The target was CcmA, the cytochrome c biogenesis ATP-binding export protein of Reclinomonas americana.

Target sequence: MNLTKIQNLTIHNITGIRSNKIIFQNINFSLEKGSLFIIQGSNGSGKTTLLKIISGLLPKSQGDIIINNNFISENYLKDSLFYMDSTPSFKEDITLLDYLIYWNTLYNGLQNISYEYIRTSLFQLGLSHLQNKKISTLSLGQKKRLLISKLLLTNKQLWILDEPLIGLDKYWIKIFSTILLKHCKRGGIIIMSTHTDLNIKKNTFLILNTTNKFIQTLNNLI

Starting nanobody, numbered sequentially along the chain: QVKLEESGGGSVQTGGSLRLTCAASGRSSPLFHQGWFRQAPGKEREFVSGIEGNKGDDGYADSVKGRFTISRDNAKNTVDLQMNSLKPEDTAIYYCAALVFADDDSSWEPTLYWGQGTQVTVSS

A model of the two together, with the target as the first chain:
Amino acid sequence: MNLTKIQNLTIHNITGIRSNKIIFQNINFSLEKGSLFIIQGSNGSGKTTLLKIISGLLPKSQGDIIINNNFISENYLKDSLFYMDSTPSFKEDITLLDYLIYWNTLYNGLQNISYEYIRTSLFQLGLSHLQNKKISTLSLGQKKRLLISKLLLTNKQLWILDEPLIGLDKYWIKIFSTILLKHCKRGGIIIMSTHTDLNIKKNTFLILNTTNKFIQTLNNLI
Amino acid sequence: QVKLEESGGGSVQTGGSLRLTCAASGRSSPLFHQGWFRQAPGKEREFVSGIEGNKGDDGYADSVKGRFTISRDNAKNTVDLQMNSLKPEDTAIYYCAALVFADDDSSWEPTLYWGQGTQVTVSS
Repeated sequence: MNLTKIQNLTIHNITGIRSNKIIFQNINFSLEKGSLFIIQGSNGSGKTTLLKIISGLLPKSQGDIIINNNFISENYLKDSLFYMDSTPSFKEDITLLDYLIYWNTLYNGLQNISYEYIRTSLFQLGLSHLQNKKISTLSLGQKKRLLISKLLLTNKQLWILDEPLIGLDKYWIKIFSTILLKHCKRGGIIIMSTHTDLNIKKNTFLILNTTNKFIQTLNNLI
Repeated sequence: QVKLEESGGGSVQTGGSLRLTCAASGRSSPLFHQGWFRQAPGKEREFVSGIEGNKGDDGYADSVKGRFTISRDNAKNTVDLQMNSLKPEDTAIYYCAALVFADDDSSWEPTLYWGQGTQVTVSS
């Protein structure tokens, strides 16, 4: 798999409409590989809608998503992205291990199951002692860490993460920040919403609100 | 590269105690996680206990909870597993593990390093 096929990603004049109401309009920004882009704004400002539109989970009403100056089709994003919902839905009556086996199988096929790799992802996020527990027994922070374990299995270049830090304490935020930086260093691209300071200097962010939007210039740290 | 060396294995009777030590050498990452896994004959390697980076938070498999205690000495760069009330089911090769986020561009994912393993045998 070519993990760095996307060289640049341009969001051009994207407009989001929900319930016949304009949530945001004329959103423009460009990301090169290795970029971390943060979307900020109040609840109801359209952060989730924008992330879902970029992910192809919601239709855009106007605008274009341009990959490598149109040398790569927008449909390529389905093969190159991972989307993390702010309120993840789990099959809560299965174990953490079975959950990760299921998703590893979906991402990598049956013949490519590596139980050692799955157990490594659990160990990395401090979940190994819970691997045989049902997901229903997990705290919110543990559920978020399980999603990060799942994220590590996907091996996707583009990460689109909706409020991935909610429920994590300072220790796990620091670990996740390192994971984000390494992904960018390897040519990954991250678009995320958060209210939490990641302690990452010169990151780039977009501020949305319910009536207008404020966009700050992209600034790559890596 | 990180090297892990286990010591302290051996044979004991049911109810006995052993203390395993894992010495790590080489470069450490600030996200350096360490732990113990074990592999019984004919079974998959399974998690036993771990220490999470600089947090010092311990985790234990259900089968060893209350009997095993993990501790870390950052000055000596060692991780110990105190095993009490040993049972025949604890018989296995015990492996020290360390998870390191490499700081260079040659490592795309965190790397899990293993020791050579040390045999623990618990007789009836």

None of these binders was made or assayed, so every structure and outcome here is a computed prediction.

The first mutant, P110L, came out ahead of the starting design in the prediction. In the binder's CDR3, proline had rested against target Q124, whereas leucine met target T178 in a shifted pose. Binder F32 gained a backbone hydrogen bond to target Y171 and a contact with K174, binder W108 traded target R186 for L181, and binder D105 lost its salt bridge to target K185. Leucine offers a longer nonpolar side chain and frees the backbone from proline's ring, and either property may have helped the loop settle. This mutant became the parent, the design on which further swaps were made.

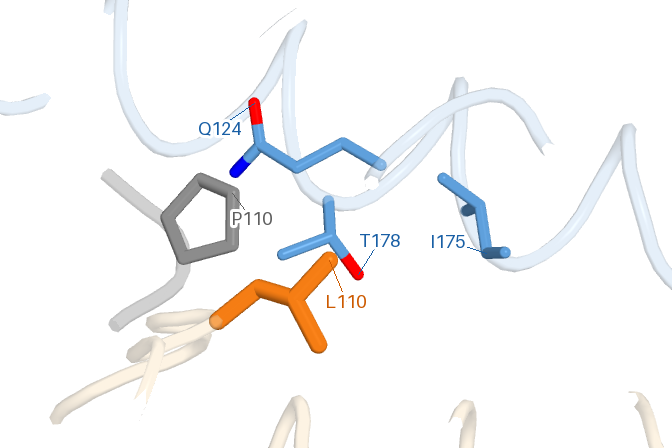
P110L near target Q124, I175 and T178, with the old binder laid onto the new pose, the old side chain in gray, the new one in orange and target residues in blue. In every panel, a dashed line is a polar contact in that particular model; the discussion ignores those that don't recur across predictions.

G35Y was strongly disfavored by the calculation. This CDR1 glycine had only grazed target F123, and with tyrosine in its place the binder could not be reliably positioned. There were thus no new contacts to interpret, but a large ring probably did not fit where glycine had left room for F123. A residue with little contact is not always an invitation to add bulk.

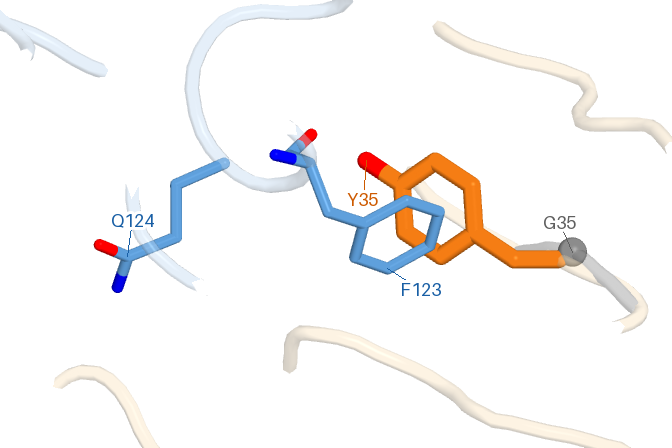
G35Y laid onto the parent's pose, beside target F123 and Q124.

L99V scored about level with the parent. Both leucine and valine at this CDR3 position lay against target F123 and Q124, so the shorter side chain appeared to do the same job. Elsewhere, gains such as a salt bridge from binder D103 to target K174 came with losses such as the hydrogen bond from binder H33 to target Y171. The swap was not carried forward.

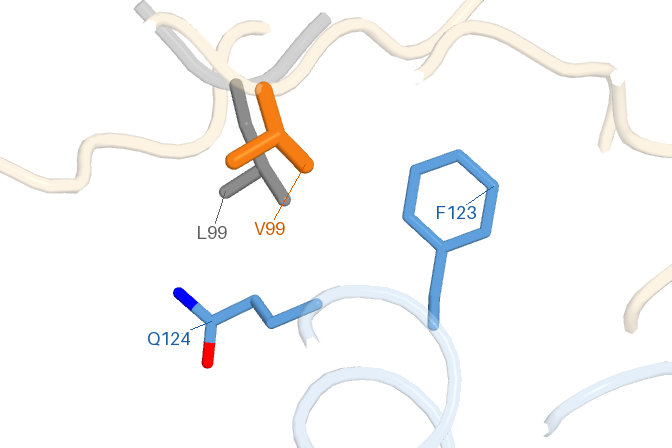
L99V with target F123 and Q124.

F101I outperformed the parent in silico. Isoleucine touched the same target residues, K174 and T178, as the CDR3 phenylalanine had, while binder L110 picked up a contact with target I179. The contacts at position 101 did not themselves explain the gain, though a compact, branched side chain may have let the loop sit more snugly along this target helix. The parent now carried P110L+F101I.

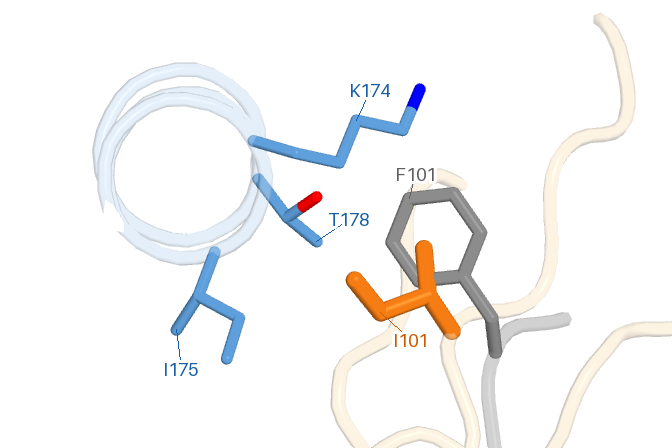
F101I alongside target K174, I175 and T178.

H33W fell far behind the parent in the prediction. The CDR1 histidine had nestled against target F123 and W172 and formed a hydrogen bond with Y171, but the tryptophan mutant yielded no trustworthy binding arrangement. Aromatic neighbors might seem to suit another aromatic ring, yet the broad, rigid indole was probably the wrong shape for this space. The parent was unchanged.

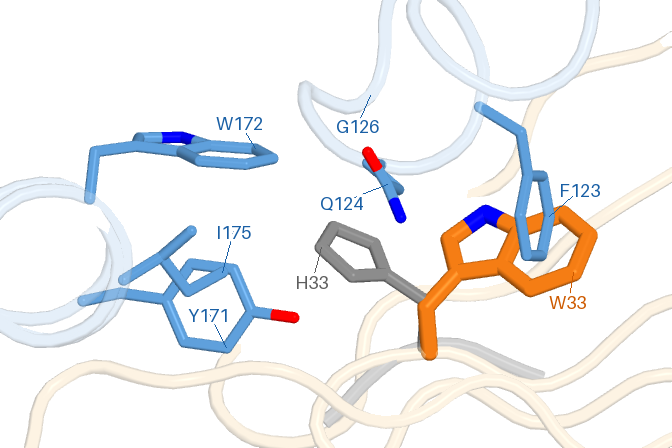
H33W laid onto the parent's pose, among target F123, Q124, Y171 and W172.

H33R+L99D was superior to the parent by the score. Arginine at binder position 33 kept the contacts with target F123 and W172, added Q124, and exchanged the hydrogen bond to Y171 for one to the backbone of F123. At binder position 99, leucine had touched only target Q124 in this parent, whereas aspartate touched both F123 and Q124 and hydrogen-bonded to the latter. Arginine's flexible stem can lie along aromatic rings while its tip donates hydrogen bonds, and aspartate can accept one from a glutamine amide.

The pose also moved, bringing binder W108 onto target L152 and binder L110 onto target Y117 and S121, while binder F32 let go of target Y171 and K174. Because the swaps arrived together, neither could be given the credit alone. Both joined P110L and F101I in the new parent.

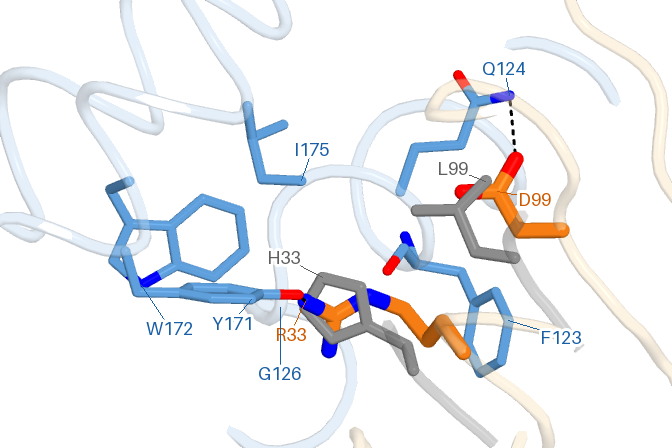
H33R+L99D with target F123, Q124, G126, Y171, W172 and I175.

G35I+E52I underperformed the parent in silico by a wide margin. Binder G35 had sat at the edge of target F123, and E52 in CDR2 had leaned on target Y171 and hydrogen-bonded to it. No dependable complex emerged for the mutant. Isoleucine could have crowded position 35, as suspected for tyrosine, and its side chain could not replace the hydrogen bond at position 52. The two effects could not be separated, and both swaps were dropped.

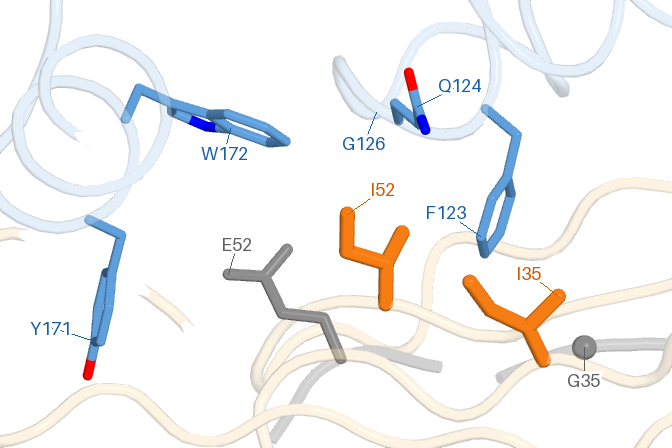
G35I+E52I near target F123, Q124, Y171 and W172.

L110F was inferior to the parent by the score. Leucine had fitted against target Y117, S121, L152 and L153, and phenylalanine kept all but L153. Binder D99 also lost touch with target F123. Salt bridges appeared from binder K55 to target D169 and from binder E109 to target R186, but evidently did not compensate. This helical patch seemed to accommodate a branched aliphatic side chain better than a flat ring, and leucine stayed.

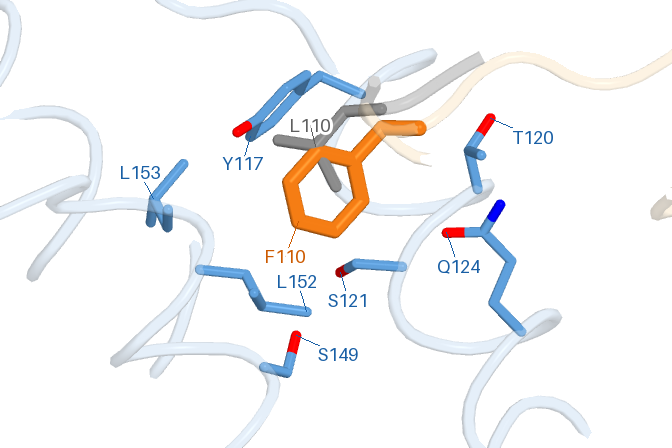
L110F amid target residues including Y117, S121, L152 and L153.

G59N+E109N made no appreciable difference to the prediction. In CDR2, asparagine at position 59 turned glycine's glancing approach to target H129 into a fuller contact. In CDR3, position 109 only brushed target Q124, whether it held glutamate or asparagine. Both positions appeared peripheral, although opposing effects could have cancelled out. Neither swap was kept.

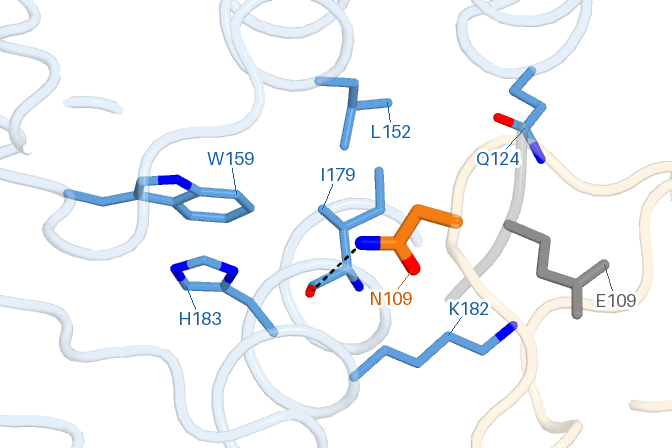
The E109N swap of G59N+E109N, with target residues including Q124, L152, I179 and K182.

R33M was disfavored by the calculation. Methionine still lay against target F123 and Q124 and also reached G126, but it gave up W172 and the hydrogen bond to the F123 backbone. Binder D99, W108 and L110 lost contacts with target F123, L152 and Y117, respectively. Methionine is long and flexible like arginine but lacks its charged, hydrogen-donating tip, so this single swap suggested that the tip mattered in this parent. Arginine was retained.

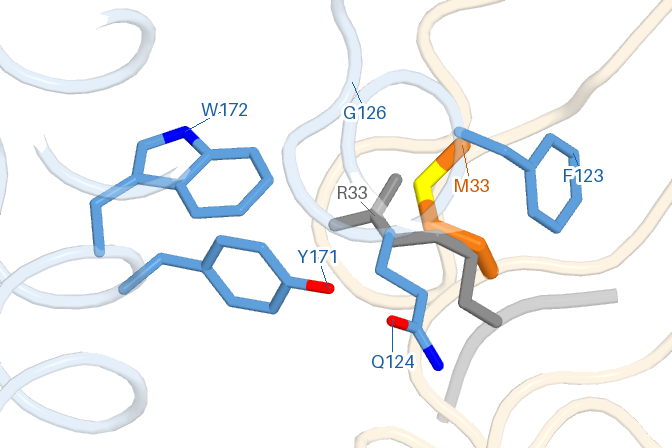
R33M with target F123, Q124, G126, Y171 and W172.

L112V came out far behind in the prediction. The CDR3 leucine had rested on target T120 and F123, and valine touched both and added Q124. However, the pose shifted: binder F47 came away from target F123, and binder D99 no longer nestled against F123 or Q124. New contacts elsewhere, including binder A97 with target F123, did not make up for this. Leucine's extra reach may have held the binder in a position that let its neighbors close around F123, and the parent kept it.

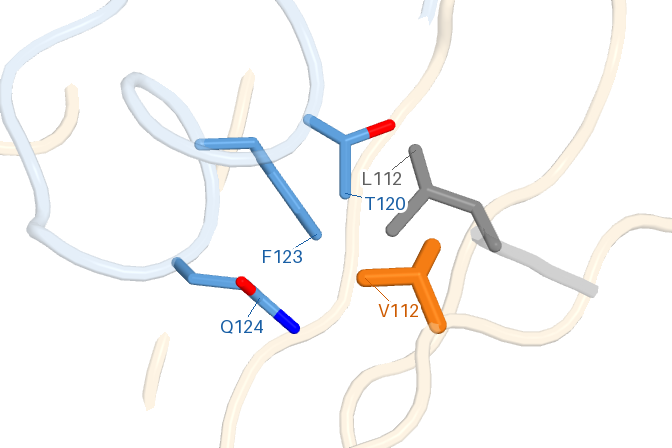
L112V beside target T120, F123 and Q124.

D58Q was markedly inferior by the score. The CDR2 aspartate had used its backbone to hydrogen-bond with target H129, whereas glutamine made no lasting contact with the target. Binder L110 also exchanged target L153 for T120. Glutamine has the same backbone atoms, so the effect was presumably indirect, perhaps because aspartate supported a loop shape that presented the backbone to H129. The swap was discarded.

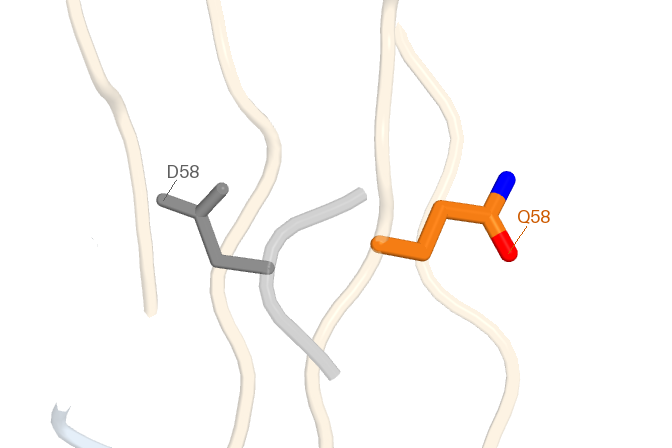
D58Q with the old binder laid onto the new pose and no target residue near enough to be drawn.

R33D+W108L was heavily disfavored by the calculation. Aspartate at binder position 33 touched target F123 and hydrogen-bonded to Y171, but lost arginine's bond to the F123 backbone and its contacts with Q124 and W172. Binder W108 had spanned target L152, I179, K182 and R186, while leucine there found no consistent partner. The pose changed, with framework E44 engaging target Y115 and E116 and binder L110 leaving target Y117 and S121. Shortening either side chain could have been costly, as could placing another negative charge near binder D99, but the pair did not reveal which mattered most. The parent stood.

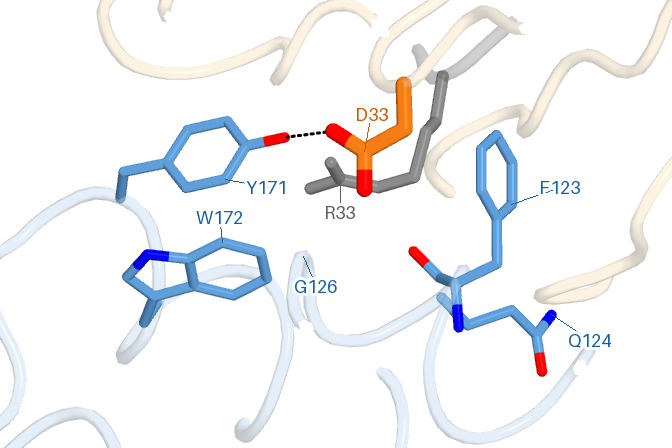
The R33D swap of R33D+W108L, with target F123, Q124, G126, Y171 and W172.

G59A performed about the same as the parent in silico. Like asparagine before it, alanine made fuller contact with target H129 than glycine had. Binder E109 gained salt bridges to target K182 and R186, while binder D99 lost target F123 and binder L110 traded target L153 for T120. Once again, added contact at position 59 brought no clear predicted benefit, and glycine remained.

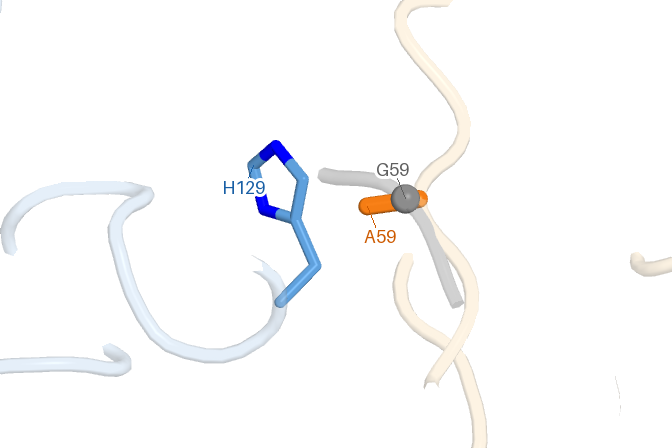
G59A next to target H129.

The best design overall was therefore H33R+L99D+F101I+P110L, which came out far ahead of the starting nanobody in the prediction and had a confidently modelled interface.

Final sequence: QVKLEESGGGSVQTGGSLRLTCAASGRSSPLFRQGWFRQAPGKEREFVSGIEGNKGDDGYADSVKGRFTISRDNAKNTVDLQMNSLKPEDTAIYYCAADVIADDDSSWELTLYWGQGTQVTVSS

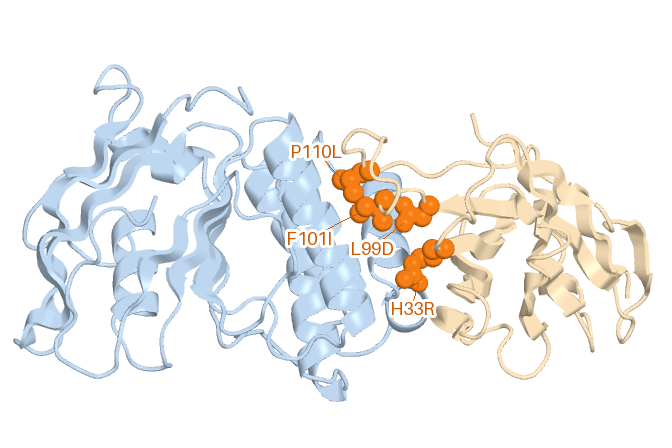
The whole final complex, with the target in pale blue, the binder in pale orange and the side chains of H33R+L99D+F101I+P110L as orange spheres.

Taken together, the predictions favored a binder that closely surrounded target F123 and Q124. Binder F37, F47 and L112 supplied nonpolar surfaces for F123, while arginine at position 33 combined contact with target W172 and a hydrogen bond to the F123 backbone. Aspartate at position 99, bonded to target Q124, was favored together with that arginine. Along the target's helices, the preferred CDR3 had isoleucine at 101, finally against Q124 and I179, and leucine at 110, against Y117, S121, L152 and L153. It also retained the broad ring of W108, although that residue was never varied alone. Polar links completed the modelled interface: binder E52 to target Y171, the binder D58 backbone to target H129, binder D62 to target K133, and the backbones of binder I101 and D103 to target K182.

The calculations argued against bulk in place of binder G35, tryptophan or methionine at 33, phenylalanine at 101 or 110, proline at 110, valine at 112 and glutamine at 58, as well as the pair R33D+W108L. They were largely indifferent to the swaps tried at 59 and 109. Extra contacts or salt bridges at the margins were not enough to improve predicted binding when the fit around target F123 loosened.